Scientist: The target is the SAP domain-containing protein from Staphylococcus hyicus, possibly just one domain of it: MTEEINHELNAYDILILHMNNKREVGKEITNHHVLIENQINVKRHIDKLIEDDYLFITSNLEITLHYLKVPELKEILRKHKLKLGGNKPELIERIINNIGENSIEAPKVYLSTPKGDR

The starting design is a 68-residue minibinder: SRRIRRLFAQQIKEIVERIPEVAEMEETEETEREMRELTQELRPVLKGFEEFLRIMRERERRGGGEDD

The predicted pose of the binder on its target:
């Protein structure tokens, strides 16, 4: 085996990886008490995680809408004046069927890689 | 040391995966209490992990690498 496993990550790299996995880009967790009291530069850690293949960003709507929370899906619908009712699969289907990718800025989501899931 | 690193990482993962869900809940006394409890769980794990890494780097400096 030629690839090294997790030898360069410290505790805060791992903390930030899991805090932001499956989370929308732009809504990173930065105000948590542990991060503030330790003066953690969240962006620097995220950039390192992406550079080292522990985390990546995707904008594929069929993937990213799944990882958004219901309030975030409803905000997309509200901006396009569509109905807000229904369960999460119904909200996602409504967005895909009624709002083309060219009509909205695709939400971006952080996802852990197989390397980051170890 | 690889096993110990993995155990710490898994512990951080399990605690943190609860934090995003709680933080998105309505701000009530119960959700604030849950956030405090998660933070209290997280601090000693982070401190323990950082201390473990510090000790391992010191052992590598003195005696060379050893898989434990």
């Amino acid at each position: 085996m030629t690839e090294e496993i997790n030898h360069e990550l410290n505790a805060y790299d791992i903390l930030i990886l899991h805090m932001n996995n499956k989370r929308e880009v732009g809504k990173e967790i930065t105000n948590h008490h542990v991060l503030i009291e330790n003066q953690i530069n969240v962006k620097r850690h995220i950039d390192k995680l992406i550079e080292d293949d522990y985390l990546f960003i995707t904008s594929n709507l069929e993937i990213t809408l799944h990882y958004l929370k219901v309030p975030e899906l409803k905000e997309i619908l509200r901006k396009h004046k569509l109905k807000l009712g229904g369960n999460k699969p119904e909200l996602i289907e409504r967005i895909i069927n009624n709002i083309g990718e060219n009509s909205i800025e695709a939400p971006k989501v952080y996802l852990s890689t197989p390397k980051g899931d170890r | 040391s690889r096993r110990i690193r993995r155990l710490f990482a898994q512990q951080i993962k399990e605690i943190v995966e609860r934090i995003p869900e709680v933080a998105e809940m309505e701000e009530t006394e119960e959700t604030e209490r849950e956030m405090r409890e998660l933070t209290q769980e997280l601090r000693p794990v982070l401190k323990g992990f950082e201390e473990f890494l510090r000790i391992m780097r010191e052992r590598e400096r003195r005696g060379g690498g050893e898989d434990d």

Where does it sit?

Colleague: Its two helices lie against the target's A11, I14, L15, H18 and M19, with target H32 and E37 also in reach. The structures are computed, and every verdict on binding comes from a prediction about the interface, not a measurement.

Scientist: What happens with the binder mutations R5H, L46E and E50I?

Colleague: The calculation strongly disfavors them, and gives no reliable pose. L46 originally rests against target A11 and L15, while E50 hydrogen-bonds to the backbone of target A11. Burying a charge and losing that bond could both be costly.

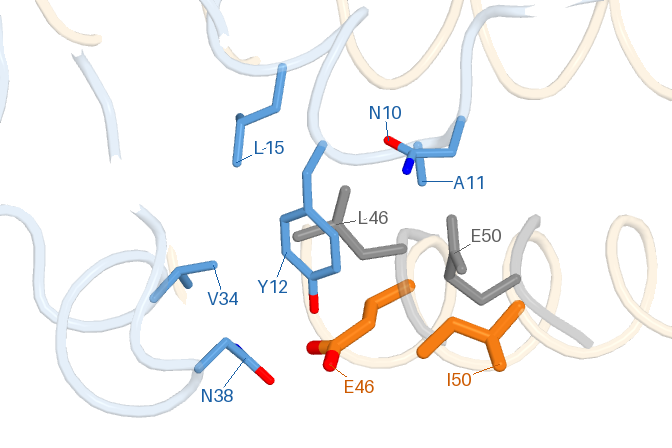
L46E and E50I, overlaid on the earlier pose near target A11, Y12 and L15, with old side chains gray, new ones orange and target residues blue. These views use one predicted model apiece and draw its polar contacts as dashes; the text goes by what most predictions agree on, which may be fewer bonds.

Scientist: And E24N, F49K and E50K?

Colleague: Also heavily disfavored, with the placement uncertain. F49 covers target A11 and I14, a nonpolar patch that probably suits lysine poorly, though E50's charge is reversed at the same time.

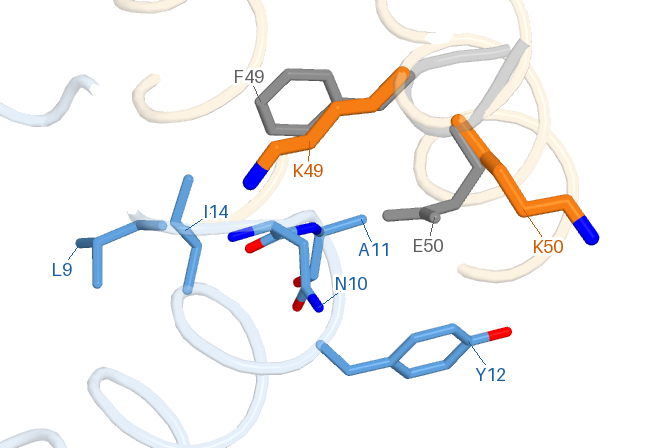
E50K and F49K, overlaid on the earlier pose near target A11, Y12 and I14.

Scientist: What about T39N, F49I and L53V?

Colleague: This variant is strongly disfavored and has no dependable pose. In the starting design, T39 hydrogen-bonds to target H32 and L53 touches target N10. The smaller side chains at 49 and 53 may leave gaps, but the effects can't be separated.

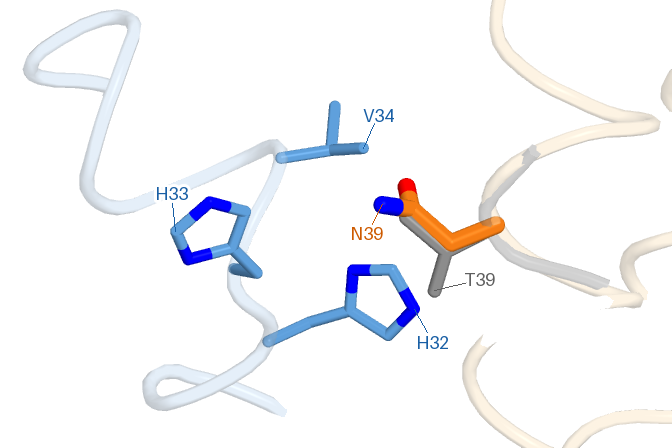
T39N, overlaid on the earlier pose near target H32, H33 and V34.

Scientist: Suppose we combine L42A, L46E, F49Y and E50D.

Colleague: The calculation disfavors that by a wide margin and cannot settle on a placement. Both leucines normally meet target L15, so shrinking one and charging the other plausibly dismantles a hydrophobic contact surface.

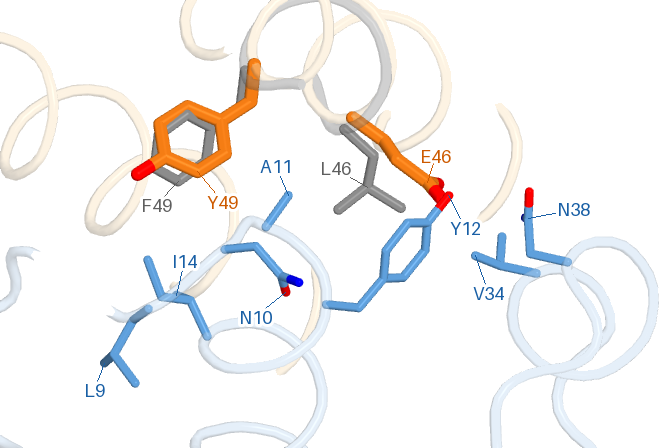
F49Y and L46E, overlaid on the earlier pose near target A11, Y12 and I14.

Scientist: How do P20D, V45T and E50M fare?

Colleague: They are sharply disfavored, again without a trustworthy pose. Only E50 starts with steady target contacts, and methionine's side chain cannot replace its hydrogen bond. That makes it a suspect, although the others could disturb the binder's helices.

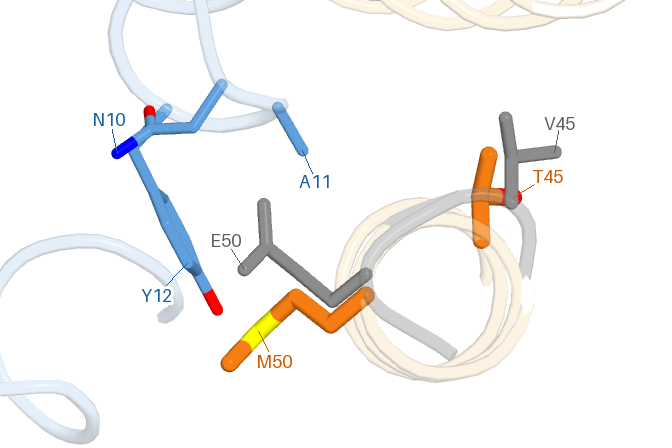
E50M and V45T, overlaid on the earlier pose near target N10, A11 and Y12.

Scientist: And I12S with E24W and T39N?

Colleague: Strongly disfavored, with no clear binding position. I12 nestles among target A11, I14 and L15, where a small polar serine would presumably fill the space poorly. T39's bond to target H32 is also at risk.

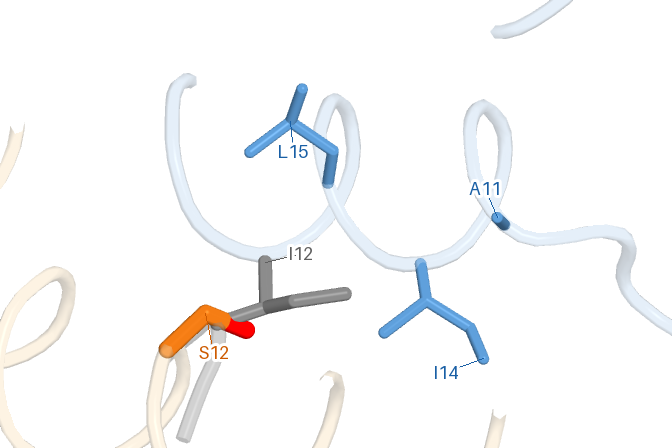
I12S with target A11, I14 and L15.

Scientist: What do R5Y, E24D and G64E do?

Colleague: The calculation favors them, making this variant the current lead. R5 only grazes target H7, whereas Y5 lies against target I14 and hydrogen-bonds to the backbone of target L9. D24 forms salt bridges with target R23 and K69, where E24 has no steady partner. E64 stays clear of the target. Binder I19 and P20 also pick up target M19, so the gain has several possible sources.

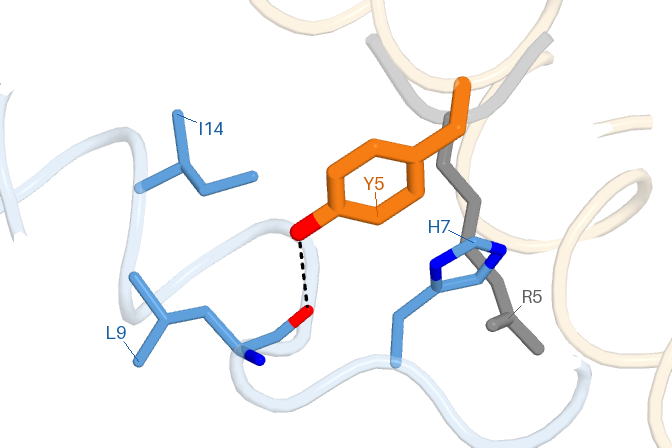
R5Y with target H7, L9 and I14.

Scientist: What about L53Q alone?

Colleague: It is favored and joins the current lead. Leucine simply leans on target N10, while glutamine hydrogen-bonds to the backbone of target L9. An amide probably suits this loop because it can pair with an exposed backbone group.

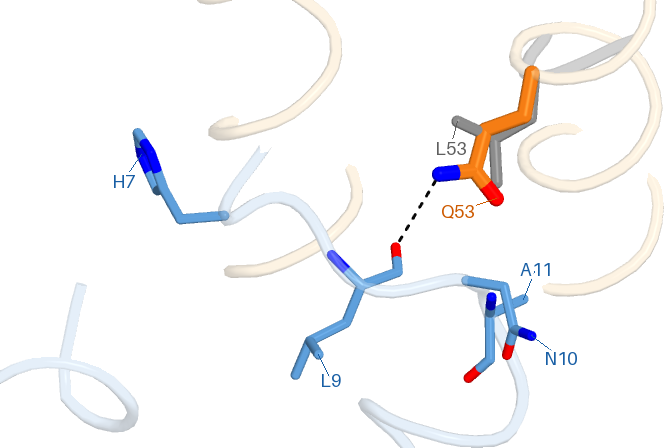
L53Q with target L9 and N10.

Scientist: Then R6L, D24G, F49I and Q53M?

Colleague: That set is heavily disfavored. G24 gives up the salt bridges, I49 keeps target A11 but loses I14, and M53 trades the backbone hydrogen bond for contact with target E8, L9 and N10. L6 newly reaches target R118, but the added contacts apparently don't cover the losses.

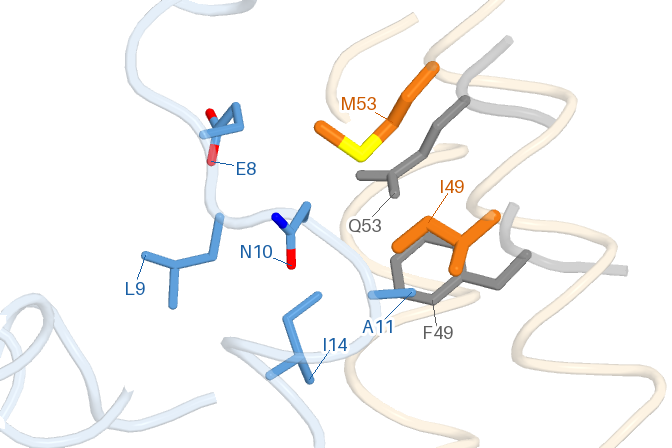
Q53M and F49I with target E8, L9, N10, A11 and I14.

Scientist: How about I19F, P20H and E66D?

Colleague: The calculation is essentially indifferent, so the current lead stays. F19 keeps target H32 and exchanges M19 for I29. H20 hydrogen-bonds to the backbone of target H18 and M19, which proline cannot do, and D66 has no steady contact. Meanwhile D24 loses target R23, so gains and losses may cancel.

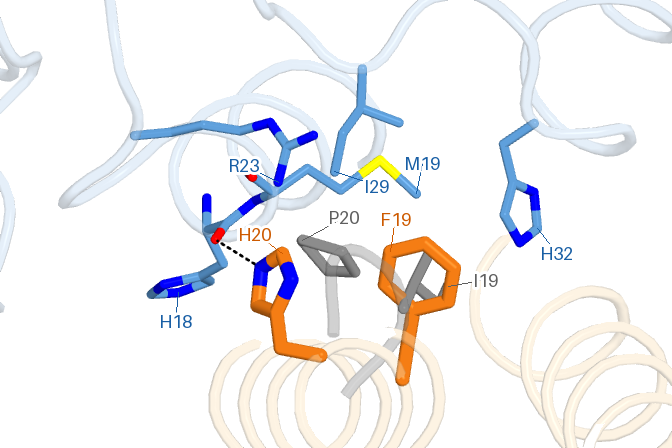
P20H and I19F with target H18, M19, I29 and H32.

Scientist: And I19F by itself?

Colleague: Alone it is strongly disfavored. Phenylalanine touches target M19 and H32 just as isoleucine does, but binder P20 loses target M19 and I29, and V16 loses target L15, while I12 and L46 gain it. The bulkier ring may displace this end of the helix.

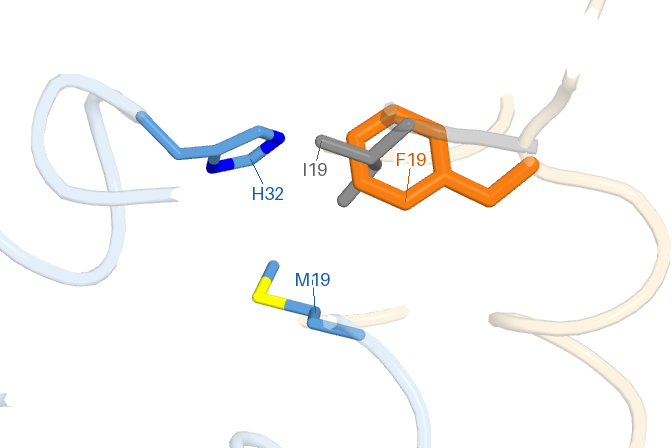
I19F with target M19 and H32.

Scientist: What does M35L do?

Colleague: The calculation disfavors it strongly. Methionine only brushes target H32, and leucine has no steady contact. Binder I19 and P20 lose target M19, hinting at a shifted fit, but the contacts don't explain so large a drop.

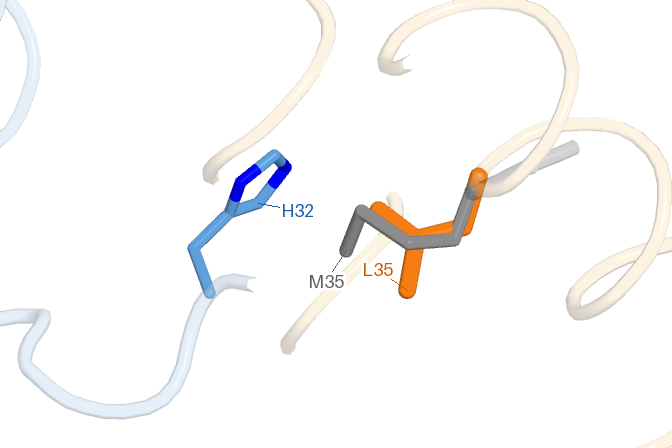
M35L with target H32.

Scientist: Now P20H, E32R, M35Q and P44I?

Colleague: Together they are favored, and all carry into the current lead. H20 keeps proline's contact with target M19 and adds a hydrogen bond to its backbone. Binder R32, Q35 and I44 make no steady target contacts, though removing a proline from the second helix may stabilize it. L42 gains target V34 and L46 regains target L15, while D24 loses target R23. No single mutation can take the credit.

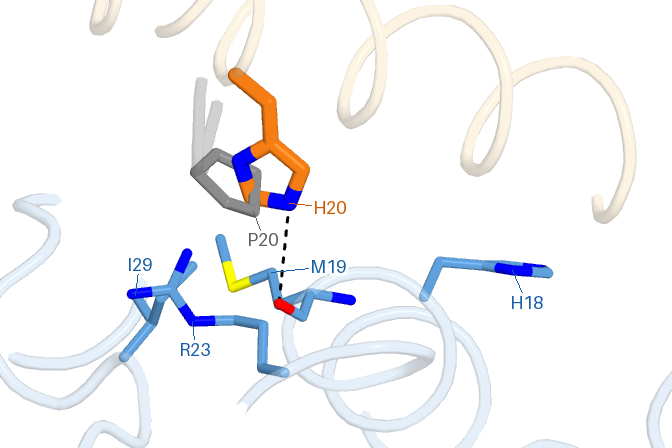
P20H with target H18, M19 and I29.

Scientist: What if the only mutation is L42F?

Colleague: It is sharply disfavored, and the pose becomes unreliable. Leucine fits against target L15 and V34. Phenylalanine is hydrophobic too, so its size or shape is the likely problem.

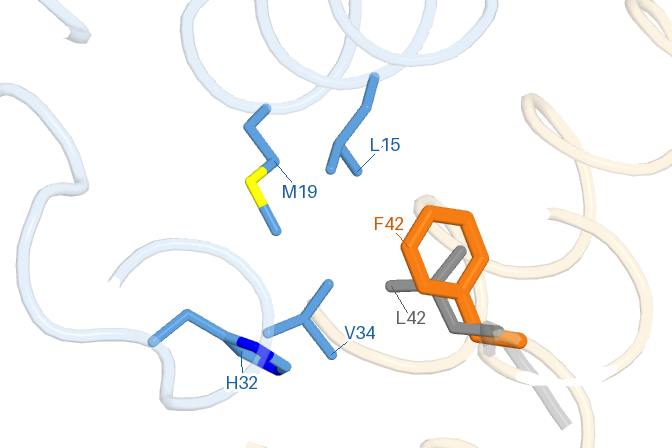
L42F with target L15, M19, H32 and V34.

Scientist: And I19F with V45T and G65P?

Colleague: The calculation sees little difference, and the current lead stands. I19 now hardly reaches target H32, whereas F19 contacts both H32 and I29. Neither T45 nor P65 engages the target. Both variants that tolerate F19 contain H20, so its effect may depend on that neighbor.

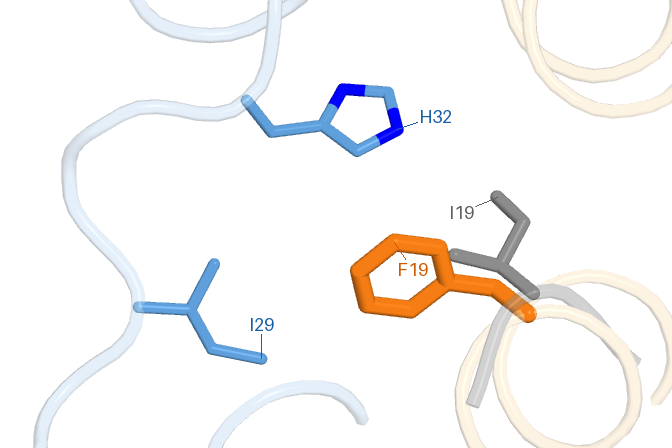
I19F with target I29 and H32.

Scientist: What of S1A, R2N, L42F and E50K?

Colleague: Heavily disfavored, with no credible placement. The original S1 and R2 contribute little contact, and E50 now just rests against target Y12. L42F is enough by itself to lose the pose, so this says little about the others.

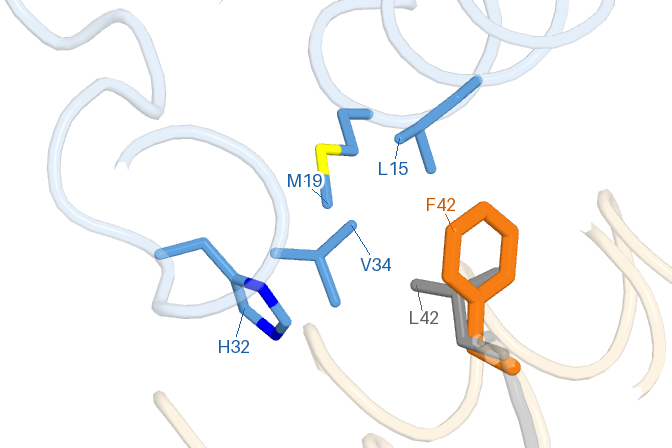
L42F with target L15, M19, H32 and V34.

Scientist: How do Y5W, A9H, D24R and R43K compare?

Colleague: They are plainly disfavored. W5 keeps target I14 and reaches R118, but loses tyrosine's bond to the target L9 backbone. R24 loses the salt bridge to target K69, as expected for like charges. H9 adds a hydrogen bond to target H18, and K43 preserves the salt bridge to target E37 and touches V34, which L42 loses. The lost polar contacts may outweigh these additions.

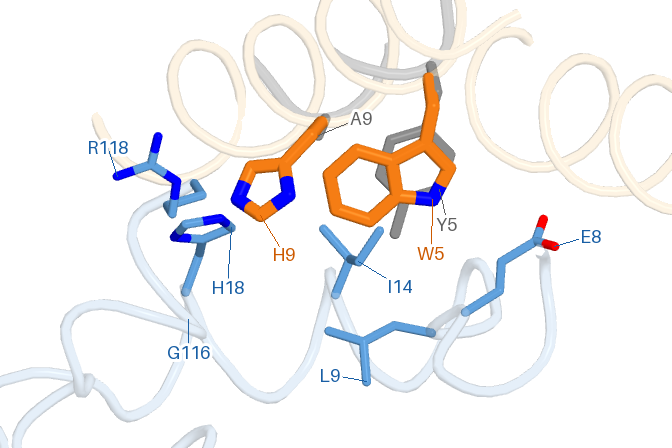
Y5W and A9H with target L9, I14, H18 and R118.

Scientist: Which design comes out best overall?

Colleague: The one carrying R5Y, P20H, E24D, E32R, M35Q, P44I, L53Q and G64E. It is strongly favored over the start, and its predicted interface is confident.

Its sequence is: SRRIYRLFAQQIKEIVERIHEVADMEETEETRREQRELTQELRIVLKGFEEFQRIMRERERRGEGEDD

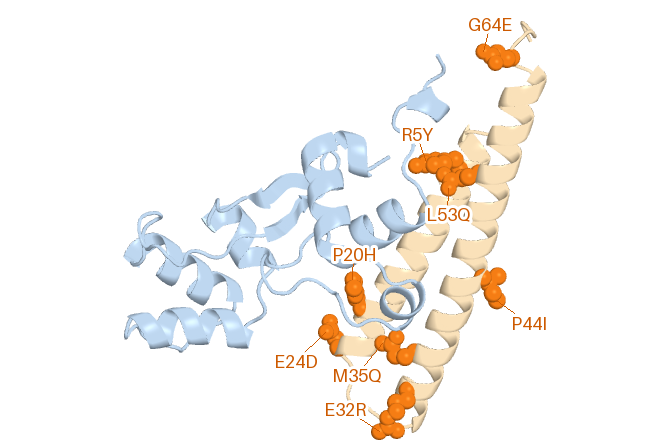
The final complex, with the target pale blue, the binder pale orange and side chains that differ from the start as orange spheres.

Scientist: So what does this target want from a binder?

Colleague: The predictions favor a close-fitting hydrophobic center. Binder A9, I12, V16, L42, L46 and F49 cover target A11, I14, L15, M19 and V34, with leucine preferred to phenylalanine at 42.

Around that center, they favor polar groups with specific partners. Binder Y5 and Q53 hydrogen-bond to the target L9 backbone, and H20 to the target M19 backbone. An acid at 24 pairs with target K69, and a base at 43 with target E37. Binder T39 meets target H32, and E50 meets target Y12. Among the gains, only Q53 is isolated as a single mutation.

The calculations argue against phenylalanine at 19 beside proline at 20, and against leucine at 35. They also suggest avoiding charged or small polar residues in the center and leaving E50 alone, though those warnings rest on combined mutations.